# Reading a minibinder interface on a class B acid phosphatase

The surface this binder covers on its target, a bacterial class B acid phosphatase, is a patch of helices and loops where aromatic rings and other greasy side chains lie among polar and charged groups. The binder, 67 residues long, rests its second and third helices against it.

The target sequence: MTGKFRAVFALLYLFAAACTQVHYVTVEKIRATLPPQPIVAGFDIDDTVLFSSPGFYYGVNNHDGPGGRNRYPVGDSLWTSKAFWNDMNGTFDKFSIPKASGTALIQMHKQRGDTIVFITARDSSQVNIVPQILRQCFDLKKAEVIFTCNQSKTPSITAKEVKIYYGDSDTDITAAQSAKARPIRVLRSPLSTNKTSYEQVGKKGEEVLRDSEN

The starting binder: MDLDKLFKKIRKELKKKGMDEQEKKLLEKAEKFAKKHPPKNEKEAKEFAEVILDFLKHLIKERKKKK

Folding the sequences together gives this model.
Amino acid sequence: MTGKFRAVFALLYLFAAACTQVHYVTVEKIRATLPPQPIVAGFDIDDTVLFSSPGFYYGVNNHDGPGGRNRYPVGDSLWTSKAFWNDMNGTFDKFSIPKASGTALIQMHKQRGDTIVFITARDSSQVNIVPQILRQCFDLKKAEVIFTCNQSKTPSITAKEVKIYYGDSDTDITAAQSAKARPIRVLRSPLSTNKTSYEQVGKKGEEVLRDSEN
Amino acid sequence: MDLDKLFKKIRKELKKKGMDEQEKKLLEKAEKFAKKHPPKNEKEAKEFAEVILDFLKHLIKERKKKK
Repeated sequence: MTGKFRAVFALLYLFAAACTQVHYVTVEKIRATLPPQPIVAGFDIDDTVLFSSPGFYYGVNNHDGPGGRNRYPVGDSLWTSKAFWNDMNGTFDKFSIPKASGTALIQMHKQRGDTIVFITARDSSQVNIVPQILRQCFDLKKAEVIFTCNQSKTPSITAKEVKIYYGDSDTDITAAQSAKARPIRVLRSPLSTNKTSYEQVGKKGEEVLRDSEN
Repeated sequence: MDLDKLFKKIRKELKKKGMDEQEKKLLEKAEKFAKKHPPKNEKEAKEFAEVILDFLKHLIKERKKKK
């Protein structure tokens, strides 16, 4: 086998590797590639800007109900329980921990003069401290939160004219793409108890924020 | 309310179970956050401590099951 044949295989390998490479970015690179004028930046909440597993873990696993049972409905019924969402949105987010990546992204957009909007798949609730927690965690004067109640985020991203959207889940990326917003994947903490919608990281044509697990 | 005492108790209990570096970093971040935004009263501080402790116990238990 001649050197000419080896060179052809090496070239084909390099092209294949480039086509499948994950597009990692930094906050600095994102800033450098944004338009100069103010924009609307959209954020998922859970595992994107807040590590919210402590509250969700409690909802799924507590024994504080009658007879040592879970105080909330178990299984899929949890996710439509008014009692659970009132407690999660009204109380348990005080146990959520801001991610350093969320702080860095939000600070960059604040320095640009951008509008920041939060879009979450959580159910809404009558008691809701989520905007207050976000304001405190990220030093924001206001925190608009849109609850999609497990519906697609695409209509909200479109209606708010979001230009760049940050999320950890595969469905965040798909929703941003459908709305023609620039999708940025935020990496999920390996400590998160959420294992869903995370099978295609870096495989949907999105940029991935480097070192954003924490 | 003395958050230092609460987190000292949490560290003492979790030391026996053996936190890894990621779990230690999570506890450090939780403490830093709680000091910046202190619980309003003793009831809320105890709730915070109990939720964080129970969650970290869970994380340690799950990590050790995978070994």

All structures and changes in binding here come from computation, not measurement. Each mutant is built on and compared with the reference, meaning the best design so far. Mutations are always in the binder.

## 1. Glutamate 23 to asparagine

Glu23, in the second helix, only grazes the target's Leu191. Does asparagine make a better, worse or equivalent binder? A far worse one, by prediction.

Asn23 grazes the same leucine, so contacts don't explain the drop. Asparagine is less comfortable in helices than glutamate, which may matter.

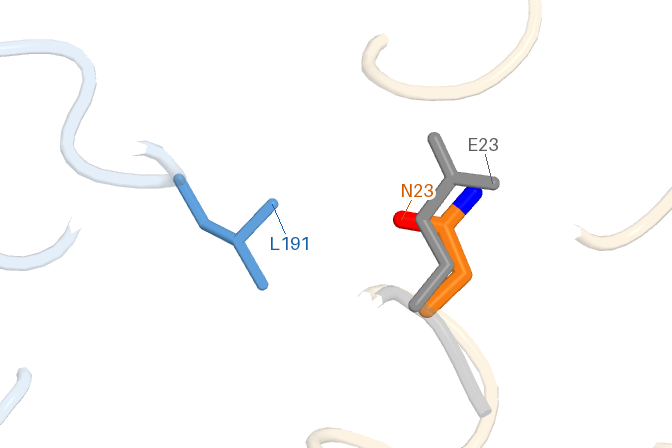
Glutamate 23 to asparagine beside the target's Leu191, with the old side chain gray, the new one orange and target residues blue. Each close-up shows one of several predicted models, with close polar atoms joined by dashes; the text follows the consensus of the predictions, so the two can differ.

## 2. Glutamate 44 to arginine

Glu44, in the third helix, forms a salt bridge with the target's Lys94. Would an arginine mutant lose grip? Yes, its predicted grip loosens greatly.

Arg44 puts a positive charge beside that lysine, probably turning attraction into repulsion.

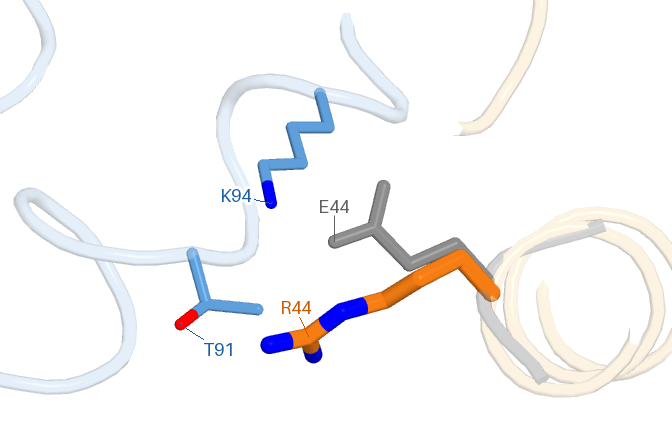
Glutamate 44 to arginine, with the target's Thr91 and Lys94.

## 3. Glutamate 47 to proline

Glu47, a turn further along, lies against the target's Phe95. Is proline harmful or helpful? Harmful, the prediction suggests.

Pro47 hardly reaches the ring. Proline also lacks the backbone NH that a helix uses for hydrogen bonding, so it may distort this stretch.

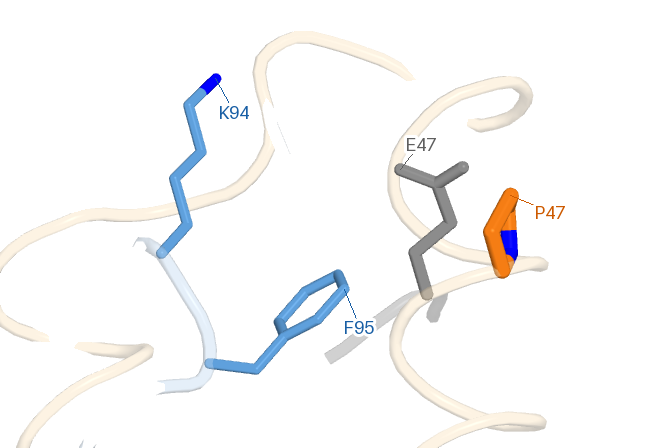
Glutamate 47 to proline, with the target's Lys94 and Phe95.

## 4. Phenylalanine 33 to glutamine

Phe33, in the second helix, rests on the target's Pro98 and Cys137. Does glutamine turn this into a better or a worse binder? A better one, as modelled, and it becomes the reference.

Gln33 hydrogen bonds to the backbone of the target's Ser96 while touching Ile97 and Pro98. Nearby, the binder's His37 gains contact with the target's Lys94 and Ile133 and a hydrogen bond to Gln136. A slimmer, polar side chain seems to satisfy the exposed backbone and let its neighbor settle in.

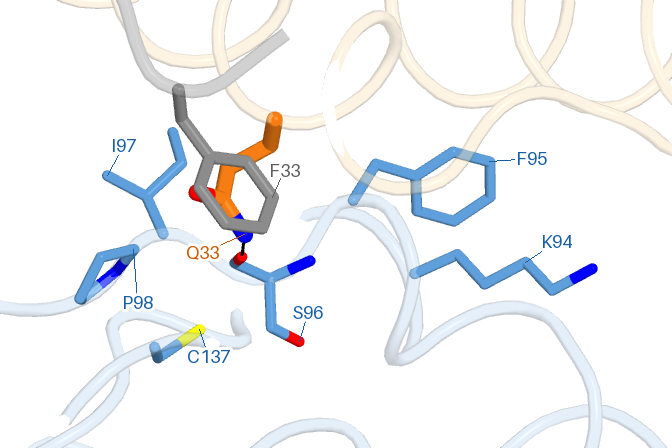
Phenylalanine 33 to glutamine, with the target's Ser96, Ile97, Pro98 and Cys137.

## 5. Phenylalanine 48 to tryptophan and isoleucine 52 to arginine

In the third helix, Phe48 leans on the target's Phe95, while Ile52 just brushes Phe95 and Pro54. With tryptophan and arginine in their places, is the mutant a poorer binder than the reference? Yes, it is predicted to be much poorer.

Trp48 touches the target's Lys94 and Phe95, and Arg52 meets Phe95 and hydrogen bonds to its backbone. However, the binder's Gln33 loses the target's Ile97, and His37 loses Lys94 and Ile133. Extra bulk may displace these neighbors, though the two mutations' effects cannot be separated.

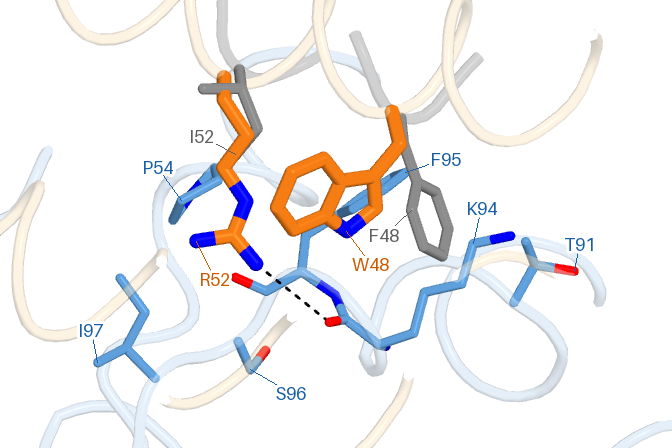
Phenylalanine 48 to tryptophan and isoleucine 52 to arginine, with the target's Pro54, Lys94 and Phe95.

## 6. Glutamine 33 to serine

Gln33 bonds to the target's Ser96 backbone and touches Ile97 and Pro98. Is serine better, worse or equivalent? Worse, in the computed comparison.

Ser33 keeps the hydrogen bond but loses both packing contacts, despite gains elsewhere for the binder's Ala30 and Ile52. The position apparently needs some length as well as polarity.

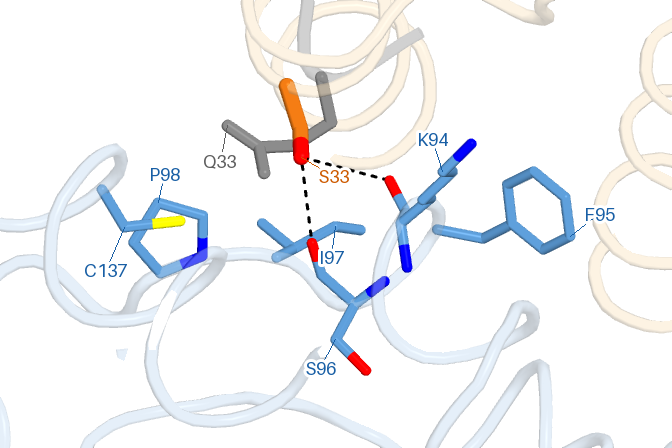
Glutamine 33 to serine, with the target's Ser96, Ile97 and Pro98.

## 7. Aspartate 54 to glutamate

The binder's Asp54, in the third helix, skims the target's Tyr57 and Tyr58. Would glutamate loosen the grip? No, the predicted grip stays about the same, and so the reference stands.

Glu54 skims only Tyr57. Lengthening a peripheral side chain without changing its charge seems to matter little.

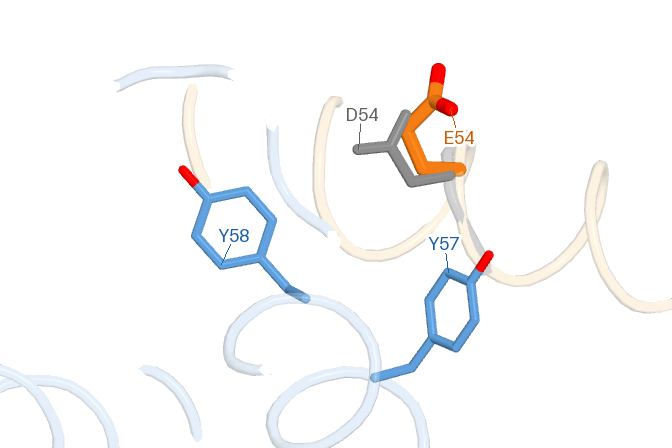
Aspartate 54 to glutamate, with the target's Tyr57 and Tyr58.

## 8. Phenylalanine 55 to isoleucine

Phe55, in the third helix, nestles among the target's Phe51, Ser53, Pro54, Tyr57 and Thr193. Does isoleucine harm or help? Neither, by prediction, and phenylalanine stays.

Ile55 reaches all the same residues, suggesting that this site can be filled without an aromatic ring.

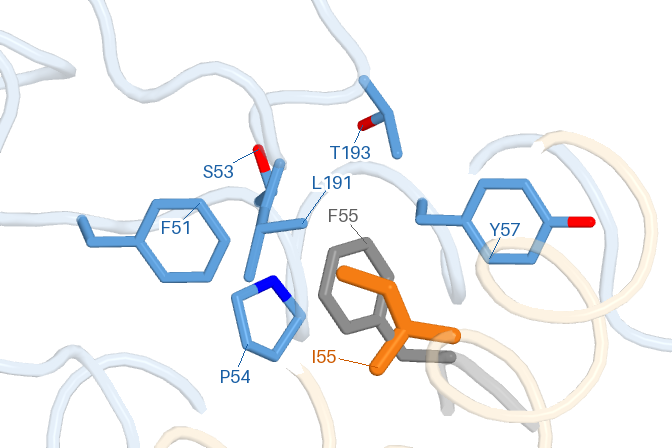
Phenylalanine 55 to isoleucine, with the target's Phe51, Ser53, Pro54, Tyr57 and Thr193.

## 9. Leucine 26 to isoleucine

Leu26, in the second helix, sits against the target's Phe51 and Ile97. Would you expect isoleucine to make a better or a worse binder? The prediction is a better one, which takes over as the reference.

Ile26 contacts the target's Leu191 instead. The binder's Gln33 trades the target's Ile97 for Phe95, and its Asp54 settles against Tyr57. The different branching may seat the binder more snugly, though no single contact explains the gain.

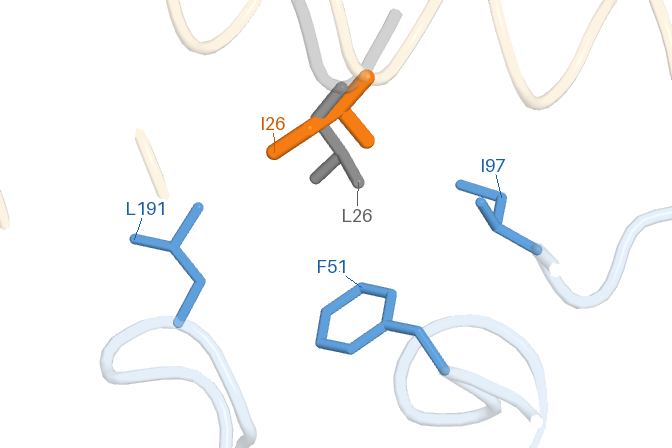
Leucine 26 to isoleucine, with the target's Phe51, Ile97 and Leu191.

## 10. Glutamine 33 to tyrosine

Gln33 now touches the target's Phe95 and Pro98 and bonds to the Ser96 backbone. Is a tyrosine mutant a poorer binder than the reference? Yes, far poorer, as modelled.

Tyr33 gives up those contacts for the target's Lys94 and Cys137 and a hydrogen bond to Gln136. The binder's His37 loses Lys94 and Ile133, and Glu44 loses the target's Thr91. The ring appears to intrude on the histidine's space.

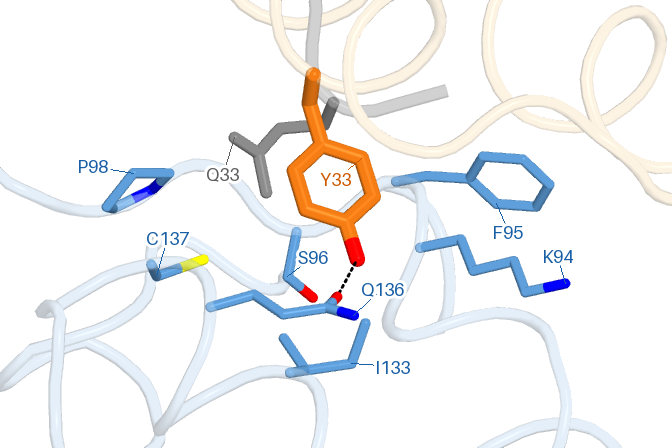
Glutamine 33 to tyrosine, with the target's Lys94, Ser96, Gln136 and Cys137.

## 11. Glutamate 42 to glutamine

Glu42, early in the third helix, has no lasting contact with the target. Is glutamine better, worse or equivalent? Roughly equivalent, by prediction, so it is not carried forward.

Gln42 also stays clear of the target, which probably makes the lost charge unimportant.

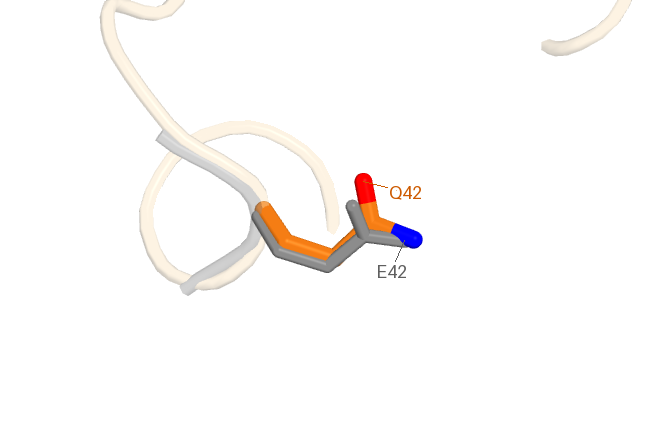
Glutamate 42 to glutamine, with no target residue near enough to be drawn.

## 12. Phenylalanine 55 to leucine

Phe55 still spans the target's Phe51, Ser53, Pro54, Tyr57 and Thr193. Would the binder lose grip with leucine here? Yes, its computed grip loosens.

Leu55 misses Thr193. The binder's Gln33 and Ile52 both slip off the target's Phe95, although Ile26 and Ile52 gain other contacts. Since the equally large isoleucine is tolerated, shape seems to matter more than size alone.

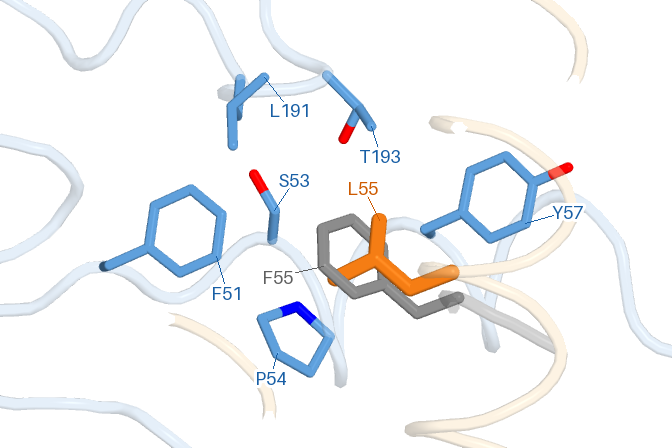
Phenylalanine 55 to leucine, with the target's Phe51, Pro54, Tyr57 and Thr193.

## 13. Aspartate 54 to glutamate

In the current reference, the binder's Asp54 rests against the target's Tyr57. Is glutamate harmful or helpful in this setting? Neither, the prediction suggests, and aspartate remains.

Glu54 keeps that contact, so the two acids look interchangeable. The binder's Glu50 loses a hydrogen bond to the target's Tyr58 at no evident cost.

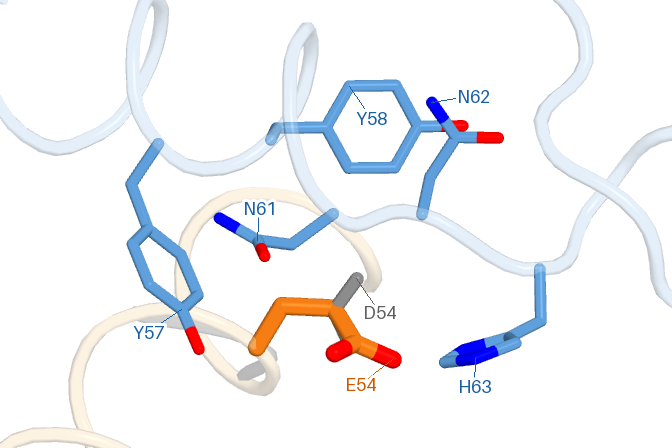
Aspartate 54 to glutamate, with the target's Tyr57 and Tyr58.

## 14. Glutamate 50 to glutamine and valine 51 to alanine

In the third helix, Glu50 touches and hydrogen bonds to the target's Tyr58, but lies near the negative Asp64. The binder's Val51 contacts the target's Pro54, Tyr58, Phe92 and Phe95. Do glutamine and alanine together make a better or a worse binder? A better one is predicted, and both mutations enter the reference.

Gln50 stays against Tyr58, shedding the hydrogen bond and the like-charge pairing. Ala51 keeps only Tyr58 and Phe95. Relief of repulsion, a less crowded fit or both may be responsible, as neither mutation is tested alone.

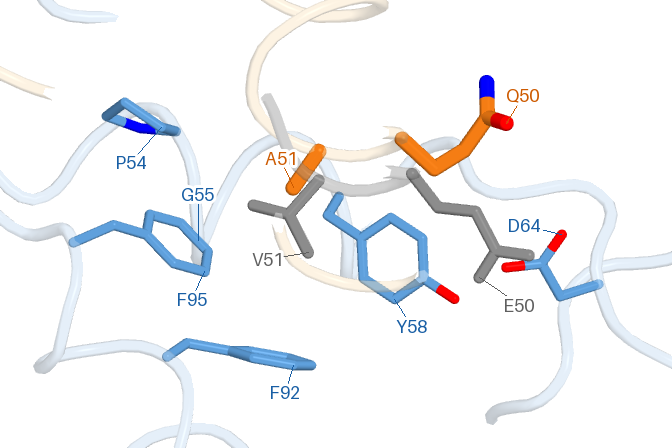
Glutamate 50 to glutamine and valine 51 to alanine, with the target's Tyr58, Asp64, Phe92 and Phe95.

## 15. Glutamine 33 to tyrosine and lysine 43 to glutamate

Gln33 holds the target's Phe95, Pro98 and Ser96 backbone, while Lys43, in the third helix, sits near the target's similarly charged Arg71. With tyrosine and glutamate, is the mutant poorer than the reference? Yes, its predicted binding is much weaker.

The binder shifts on the target. Tyr33 touches Pro98 and Cys137 and bonds to Gln136, while Glu43 finds no stable partner. Some contacts form elsewhere, but the binder's Lys29 leaves the target's Ile97, and His37 again loses Lys94 and Ile133. Tyrosine is the likelier cause, given its earlier result alone, and the effect of Glu43 remains unknown.

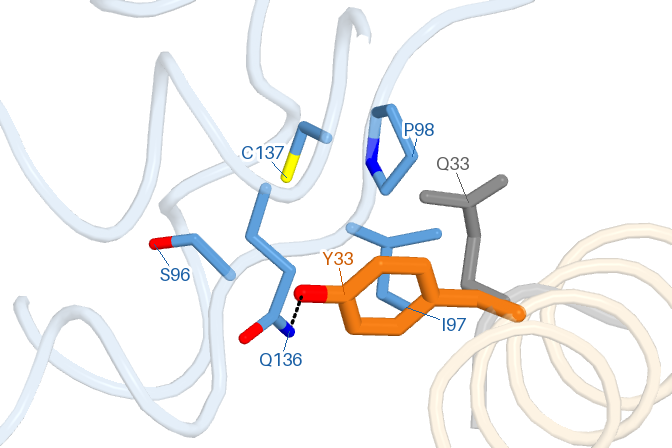
Glutamine 33 to tyrosine, with the old binder laid onto the new pose, near the target's Ser96, Pro98, Gln136 and Cys137.

## 16. Histidine 37 to glutamate

His37, in the loop between the two contacting helices, touches the target's Lys94, Ile133 and Gln136 and hydrogen bonds to that glutamine. Is glutamate better, worse or equivalent? Far worse, by prediction.

Glu37 keeps Lys94 and Ile133 but swaps Gln136 for a bond to Gln132. The binder's Gln33 loses its hold on the target's Phe95, Ser96 and Pro98, suggesting that positions 33 and 37 support each other.

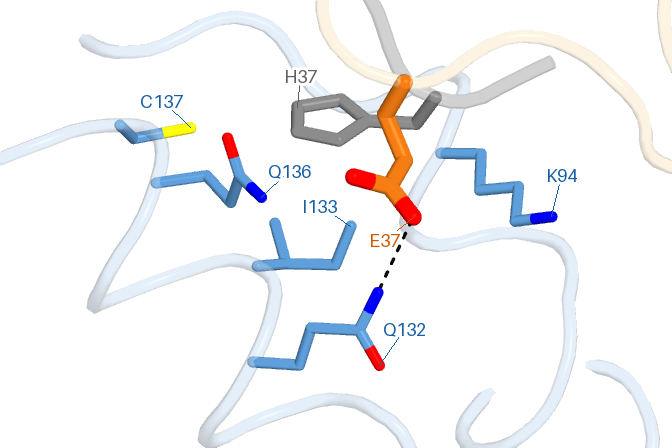
Histidine 37 to glutamate, with the target's Lys94, Gln132, Ile133 and Gln136.

## 17. Isoleucine 52 to phenylalanine

Ile52, in the third helix, lies against the target's Phe95. Would a phenylalanine mutant lose grip? Yes, the modelled grip loosens sharply.

Phe52 adds the target's Pro54, but the binder's Gln33 loses Phe95, and Phe48 loses the target's Thr91 and Lys94. As in the mutant containing Arg52, a bigger side chain may push its neighbors out of place.

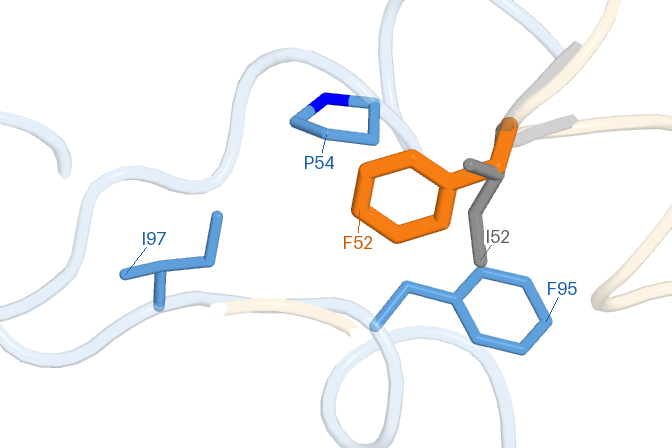
Isoleucine 52 to phenylalanine, with the target's Pro54, Phe95 and Ile97.

## What the target wants from a binder

The best design overall is mutant 14, which carries phenylalanine 33 to glutamine, leucine 26 to isoleucine, glutamate 50 to glutamine and valine 51 to alanine. It is predicted to bind far better than the start, with a confidently modelled interface.

Its sequence: MDLDKLFKKIRKELKKKGMDEQEKKILEKAEKQAKKHPPKNEKEAKEFAQAILDFLKHLIKERKKKK

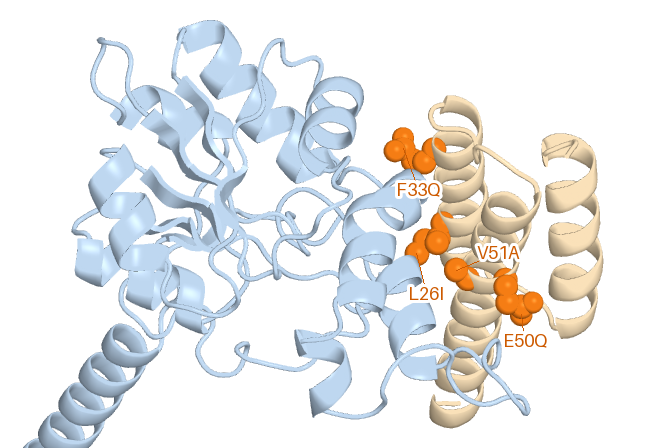
The whole final complex, with the target pale blue, the binder pale orange and the side chains that differ from the start as orange spheres.

The predictions favor a closely fitted hydrophobic center. The binder's Phe48, Ala51 and Ile52 gather around the target's Phe95, and its Ile26 lies across the target's Phe51, Ile97 and Leu191. Position 55 does best with phenylalanine or isoleucine, reaching from the target's Pro54 and Tyr57 to Thr193.

Around that center, they favor specific polar partners: Gln33 for the target's Ser96 backbone, His37 for its Gln136, and an acid at 44 for its Lys94. Neutral Gln50, near the target's Asp64, is favored together with Ala51. Binder positions 42 and 54 tolerate the conservative swaps tried.

They argue against an aromatic ring or a short serine at 33, glutamate at 37, a positive charge at 44, proline at 47, extra bulk at 52 and leucine at 55. They also favor keeping Glu23, although its slight contact with the target does not show why.